A binder to this site on a cyclophilin-like domain-containing protein from Enterobacterales has to accommodate two kinds of chemistry. Acidic side chains and exposed backbone need polar partners or water, while neighboring aromatic rings and prolines offer nonpolar surface to cover. All structures and binding outcomes described here come from computation, not experiment.

Target sequence: MKLKITINDNVLTATLNGSQASREFAGLLPLTLQLSDYAGEEKIGDLPARLSTADSPVGSAASKGDIMVFLPWGNLAIFYQAHGYVDGLIPLGRLDEPDALPLQPSSYPARFELAAAASLGSD

Starting binder, a 65-residue minibinder: QPEYSYEAVLRYALQRLQKFARENPALLAAGDDDDDDEEARIVKEQFENMKSRLMAFLREYLASQ

Here is the predicted structure of the unmutated complex.
């Protein structure tokens, strides 16, 4: 399942991993989040609903480009640096091109939407 | 009981805050104000946001006892 992420004049795509959490996240779309830098390693924004993680590991490490949810705070996280294992950090998918993520320290709005079926299914 | 330890989450958040401070010495350099520039201001704002999330989580934890 593919997402389109629009940040100002940048358009990124991402691929979800198909877990229950990732499907429920997809069900919240379209969604605009204010993404803020956290710790110089990730961009985070609060989700409007809790995701079910029964089929996910208890926690995970993160790699550059990973899209995660952090259960204790209920936030989406997109990593641009690697991070070691964290309880409650649940994988949802990854950016297709991790280097396309804007890394400016100031927050920015990001619009998440399912990639149009015509744009994914056309050829 | 939560799926995650509150202590582990607090330790995680504190460790990240400490790492950020080490990587951004402008936060600690009271006598190093050559530039009072926008970059230093942004870094300080980021640090305050990290502290605010930590404090909000701590407040929720204490209220749950």
């Amino acid at each position: 399942m593919k997402l389109k992420i629009t940040i100002n004049d940048n358009v990124l795509t991402a691929t979800l991993n198909g877990s229950q959490a990732s499907r429920e996240f997809a069900g919240l779309l379209p969604l605009t989040l204010q993404l803020s830098d956290y710790a110089g390693e990730e961009k985070i924004g609060d989700l409007p609903a809790r995701l079910s993680t029964a089929d996910s590991p208890v926690g995970s490490a993160a790699s550059k480009g990973d899209i995660m949810v952090f259960l204790p705070w209920g936030n989406l996280a997109i990593f641009y640096q690697a991070h070691g294992y964290v309880d409650g950090l649940i994988p949802l998918g990854r950016l297709d091109e991790p280097d396309a993520l804007p890394l400016q320290p100031s927050s920015y709005p990001a619009r998440f939407e399912l990639a149009a079926a015509a744009s994914l299914g056309s050829d | 009981q939560p799926e995650y330890s509150y202590e582990a989450v607090l330790r995680y958040a504190l460790q990240r805050l400490q790492k950020f401070a080490r990587e951004n010495p402008a936060l600690l350099a009271a006598g190093d104000d050559d530039d009072d520039d926008e970059e230093a201001r942004i870094v300080k704002e980021q640090f305050e946001n990290m502290k605010s999330r930590l404090m909000a989580f701590l407040r929720e934890y204490l209220a749950s006892q």

The binder meets the target with two helices and an N-terminal loop. Each trial alters the incumbent, the best design so far, and is judged against it.

Trial 1 is Y4W, in the loop, where the tyrosine rests on target L71, P72 and D87. When introduced into this binder, Y4W is predicted to improve binding. W4 touches only target P72, while binder R53 gains contact with target Y38. The broader ring may cover the proline better, and W4 is carried forward.

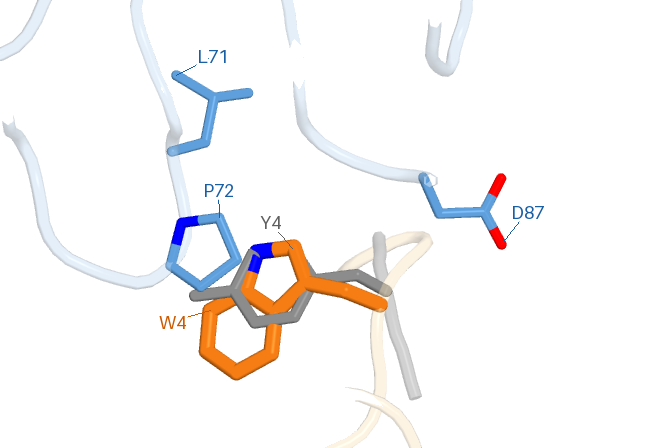
Y4W beside target L71, P72 and D87, with the old side chain in gray, the new one in orange and target residues in blue. Dashes in these pictures mark polar contacts in a single prediction; the text follows the consensus of the predictions, so the two can differ.

Trial 2, A13E, replaces a helix 1 alanine that lies against target W73. The variant is predicted to bind about as strongly as the incumbent. E13 keeps that contact, and hydrogen bonds appear from the binder S5 backbone to target D87 and from binder Y12 to the target G84 backbone. These bring no evident net gain, and A13 stays.

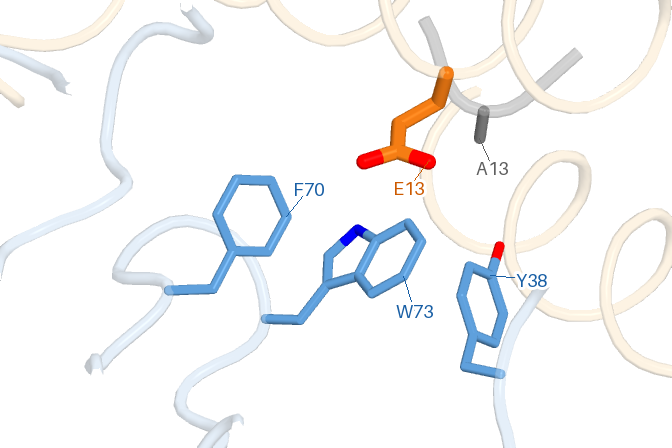
A13E with target Y38, F70 and W73.

Trial 3 is V9M+R53M. V9, in helix 1, sits on target F70 and P72; R53, in helix 2, lies along target Y38, I44 and W73 and forms a salt bridge with D46. The predicted effect on binding is strongly unfavorable, and the variant cannot be placed reliably on the target. Crowding at position 9 or loss of the salt bridge could be responsible, but this trial cannot separate them.

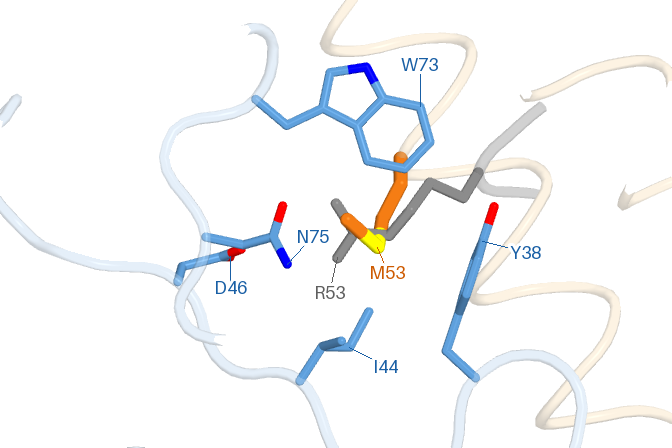
R53M with target Y38, I44, D46, W73 and N75.

Trial 4, K19R, alters a helix 1 lysine that pairs with target E41. The change has essentially no effect on predicted binding. R19 only grazes E41, which suggests that this ion pair contributes little, and K19 is retained.

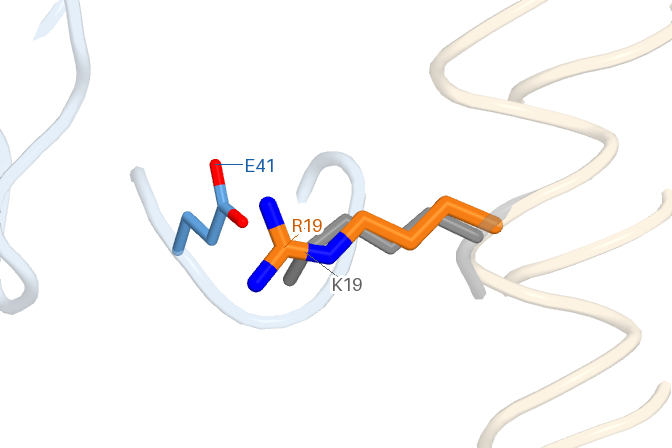
K19R with target E41.

Trial 5 is M50Y, in helix 2, where methionine covers target Y38 and A39. The variant is expected to bind less strongly than the incumbent. No dependable bound arrangement emerges; a rigid ring may be unable to follow a surface to which the flexible methionine adapts.

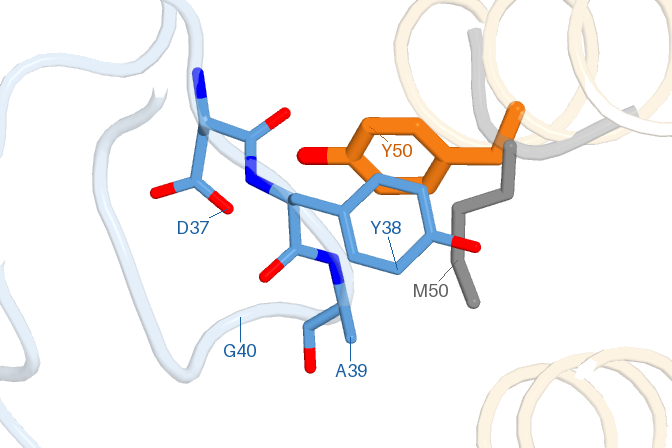
M50Y with target D37, Y38, A39 and G40, the variant overlaid on the incumbent's pose.

Trial 6, M50I+R53I, replaces both that methionine and the arginine spanning target Y38, I44, W73 and D46. The computed effect is strongly unfavorable, leaving the position of the binder uncertain. Isoleucine is shorter than either residue and cannot pair with an acid, so lost reach and lost charge are both plausible causes.

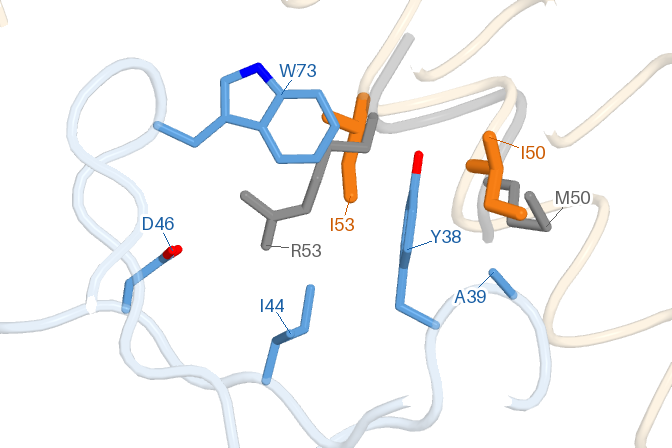
M50I+R53I with target Y38, A39, I44, D46 and W73, the variant overlaid on the incumbent's pose.

Trial 7 is Q46W, at a helix 2 glutamine that only brushes target D37 and P105. This change is predicted to impair binding severely. The model yields no credible complex, possibly because an indole does not fit where the helix passes the target backbone.

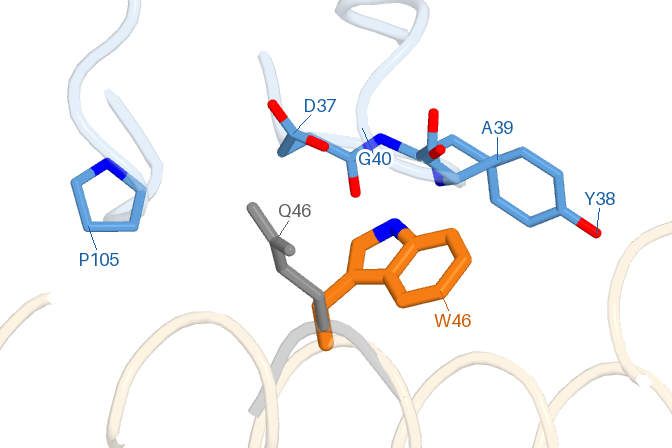
Q46W with target D37, Y38, A39, G40 and P105, the variant overlaid on the incumbent's pose.

Trial 8, M50R, returns to the methionine on target Y38 and A39. The variant is predicted to bind less strongly than the incumbent. It docks differently, with R50 against target I44 and W73 and salt-bridged to D46, the partners that binder R53 has in the incumbent. A second arginine may compete for that site and draw the helix out of register.

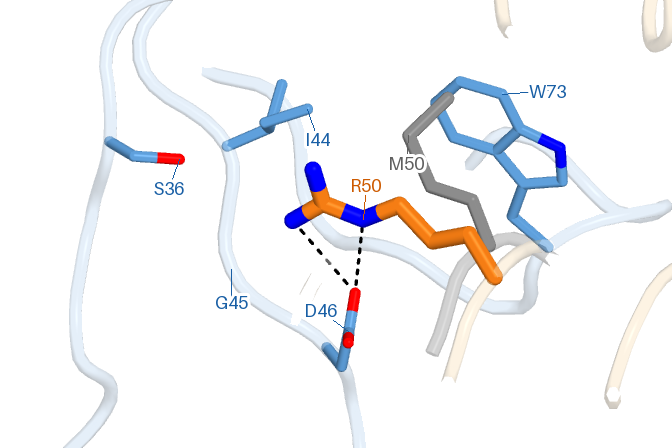
M50R with target S36, I44, G45, D46 and W73, the incumbent overlaid on the variant's pose.

Trial 9 is I42S, in helix 2, where isoleucine leans on target P105. The predicted effect is strongly favorable. S42 still touches P105 and also hydrogen bonds to its backbone; binder E38 now reaches the same proline, and binder Q46 bonds to the target G40 backbone. A small hydroxyl-bearing residue probably lets the helix settle closer while satisfying a backbone carbonyl. S42 joins the incumbent.

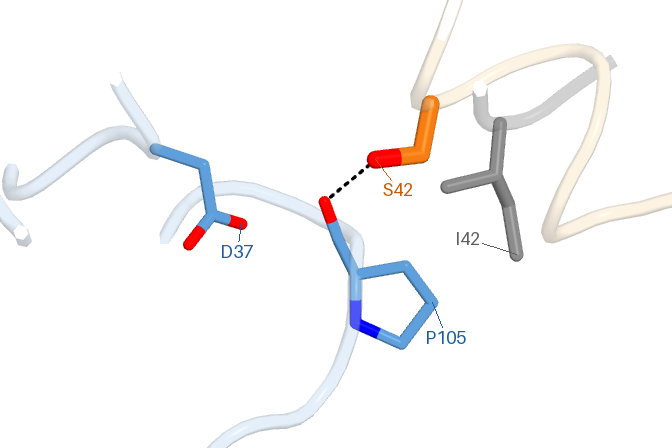
I42S with target D37 and P105.

Trial 10, S42L+Q46R, replaces the serine bonded to target P105 and the glutamine that touches target D37 and bonds to the G40 backbone. Together, the changes greatly impair predicted binding. L42 contacts P105, and R46 touches P105 and forms a salt bridge with D37 but lies near the like charge of target K43. Both backbone hydrogen bonds disappear, as does the contact of binder E38 with P105, and the new ion pair evidently does not compensate.

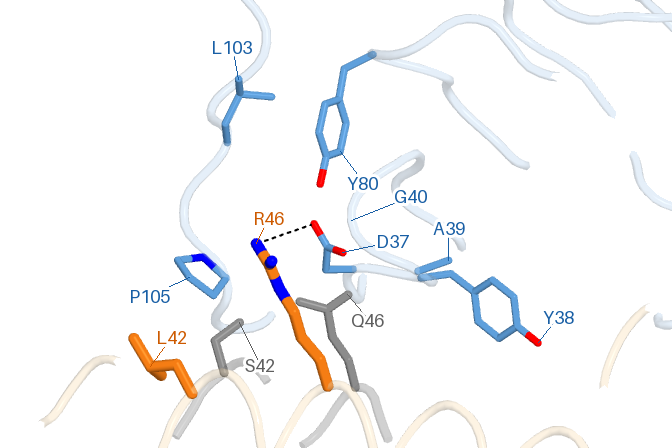
S42L+Q46R with target D37, Y38, A39, G40, Y80, L103 and P105.

Trial 11 is W4L, at the loop tryptophan resting on target P72. The variant is expected to bind less strongly than the incumbent. L4 touches target P72 and D87, but binder E3 loses target V58 and binder F57 loses P72. With tryptophan ahead of both tyrosine and leucine, a broad ring seems to matter more here than the number of residues touched.

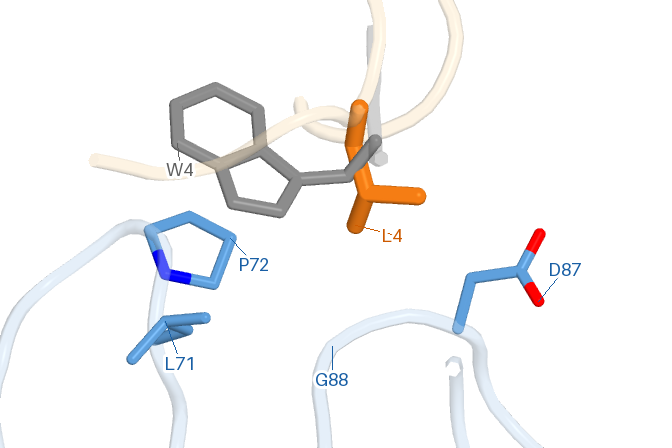
W4L with target L71, P72, D87 and G88.

Trial 12, F57I, alters a helix 2 phenylalanine that covers target P72 and W73. The computed effect is strongly unfavorable. I57 reaches only P72, and binder A13 also loses W73. New contacts from binder W4 to target G88, E39 to target P105 and the R53 backbone to target W73 apparently cannot replace the lost packing.

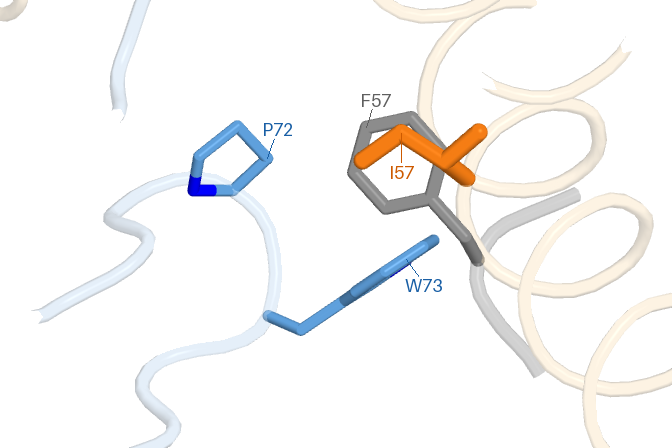
F57I with target P72 and W73.

Trial 13 is F57W, at the same phenylalanine on target P72 and W73. The change is predicted to impair binding severely. W57 contacts W73 and hydrogen bonds to the P72 backbone, but binder V9 loses target F70, and the hydrogen bonds from binder Y12 to target H83 and from S42 to target P105 vanish. The larger ring may displace the whole binder. Taken with F57I, this suggests a space closely matched to phenylalanine.

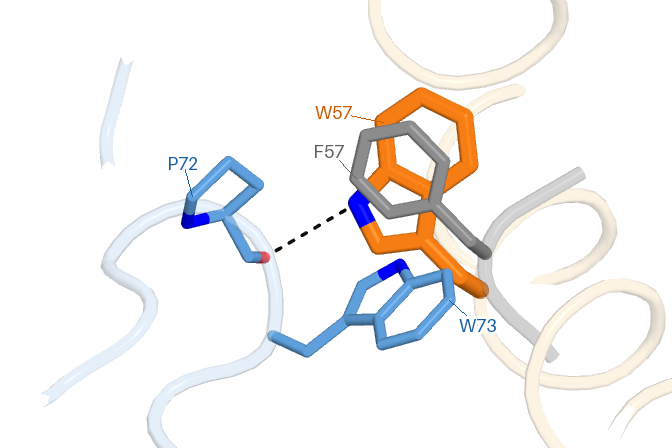
F57W with target P72 and W73.

Trial 14 is Y12R+K19R, both in helix 1. Y12 lies on target F70, H83 and V86 and hydrogen bonds to H83, while K19 now only skims target E41. The variant is predicted to bind about as strongly as the incumbent. R12 gives up F70 but keeps V86 and the H83 bond, adding one to the target Y85 backbone; R19 pairs with E41. Position 12 appears not to require a ring, and neither change is kept.

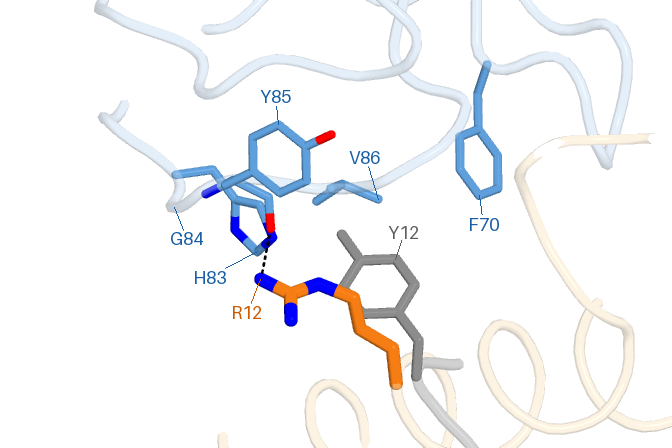
Y12R with target F70, H83, G84, Y85 and V86.

Trial 15 makes V9M alone, at the valine seated on target F70 and P72. The predicted effect is strongly unfavorable. M9 touches the same two residues, so the contacts do not explain the loss, although a compact, branched side chain may fit better. V9M could therefore account for the result of trial 3, leaving the cost of R53M unknown.

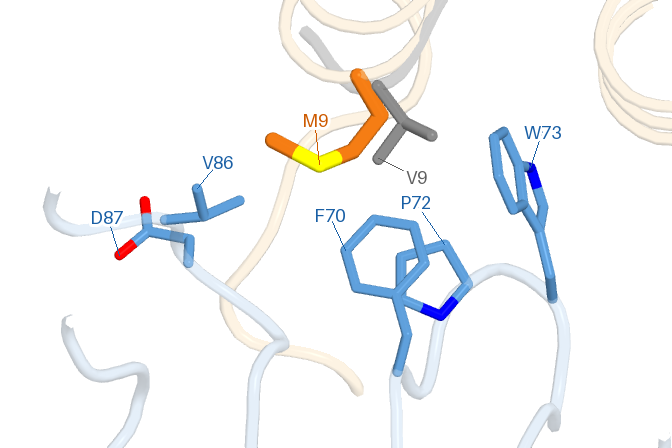
V9M with target F70, P72, W73, V86 and D87.

Trial 16 is K19E+E60Y. K19 makes glancing contact with target E41, and E60, in helix 2, has no persistent partner on the target. The pair greatly impairs predicted binding, and no reliable complex is obtained. Repulsion between binder E19 and target E41 is a reasonable explanation, but a contribution from Y60 cannot be excluded.

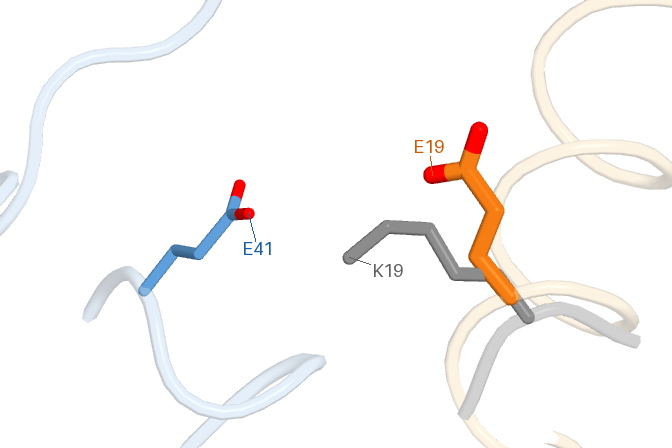
K19E with target E41.

Trial 17, Y12D+A40V, replaces the tyrosine on target F70, H83 and V86 and a helix 2 alanine that makes no lasting target contact. The variant is predicted to bind more strongly than the incumbent. D12 keeps the H83 hydrogen bond and the V86 contact, while V40 remains off the interface. Binder A13 loses target W73, but W4 gains target G88, A8 meets target D87, and the S5 backbone bonds to D87. A shorter residue at position 12 may let the N-terminal end approach more closely, though neither change is tested alone. Both are carried forward.

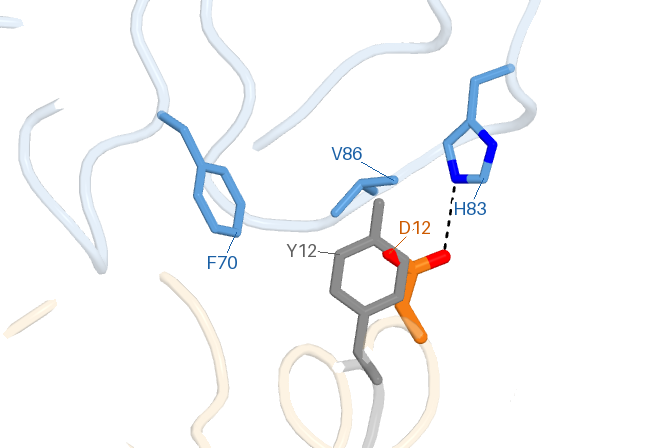
Y12D with target F70, H83 and V86.

Trial 18 is R16N+E39L. R16, in helix 1, lies against target Y38 and H83 and forms salt bridges with E41 and E42; E39, in helix 2, just reaches target P105. The computed effect is roughly neutral. N16 only grazes Y38 and H83, L39 has no stable target contact, and binder D12 loses target H83 and V86. The contacts do not explain this tolerance, though exposed salt bridges often yield little once the cost of shedding water is paid. The incumbent stands.

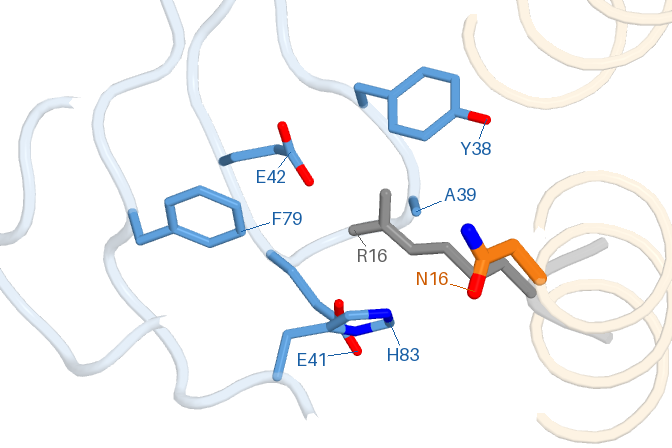
R16N with target Y38, A39, E41, E42, F79 and H83.

Trial 19 is Q46K, at the glutamine that touches target D37 and now hydrogen bonds to the backbone of both A39 and G40. The change is predicted to impair binding severely. K46 keeps only the D37 contact. Binder R53 gains target Y38, but E38 loses target P105 and S42 loses its hydrogen bond there. The neutral amide probably anchors this stretch of helix in a way that lysine cannot, consistent with the tryptophan and arginine variants.

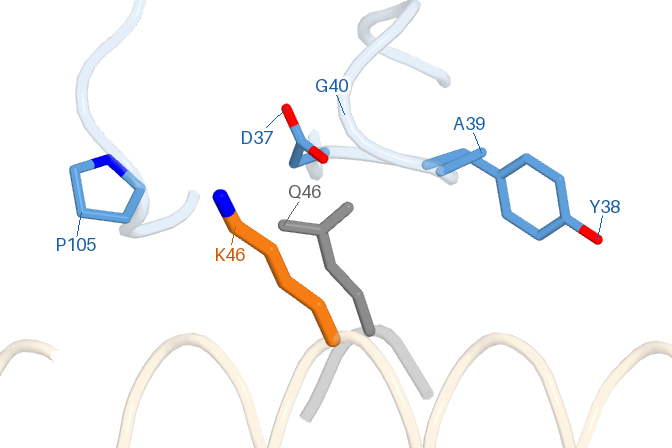
Q46K with target D37, Y38, A39, G40 and P105.

The best design overall is Y4W+Y12D+A40V+I42S, which has a confidently modelled interface and is predicted to bind far more strongly than the starting binder.

Final sequence: QPEWSYEAVLRDALQRLQKFARENPALLAAGDDDDDDEEVRSVKEQFENMKSRLMAFLREYLASQ

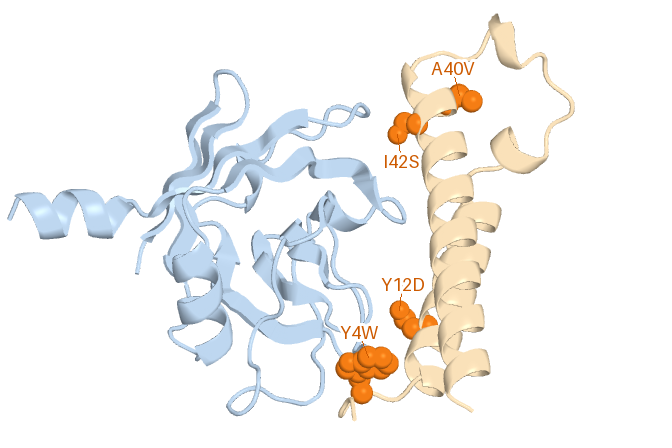
The final complex, with the target in pale blue, the binder in pale orange and side chains that differ from the start as orange spheres.

The predictions favor a binder that covers the patch around target F70, P72 and W73 with closely fitted nonpolar groups: tryptophan at position 4, valine at 9 and phenylalanine at 57. They also favor neutral hydrogen bonding to the target backbone, from a small serine at 42 to P105 and from glutamine at 46 to A39 and G40. Between these regions, flexible methionine at 50 suits target Y38 and A39. Arginine at 53 spans target I44, W73 and D46 and is best retained, although it is never replaced alone.

Positions 12, 13, 16 and 19 of helix 1 appear more permissive. Aspartate at 12 is favored in combination with V40, and the salt bridges to target E41 and E42 seem dispensable, though an acid at 19 is suspect. The predictions argue against lengthening residue 9, shrinking residue 4, resizing residue 57, placing a ring or an arginine at 50, and putting bulk or positive charge at 46, even with target D37 close by.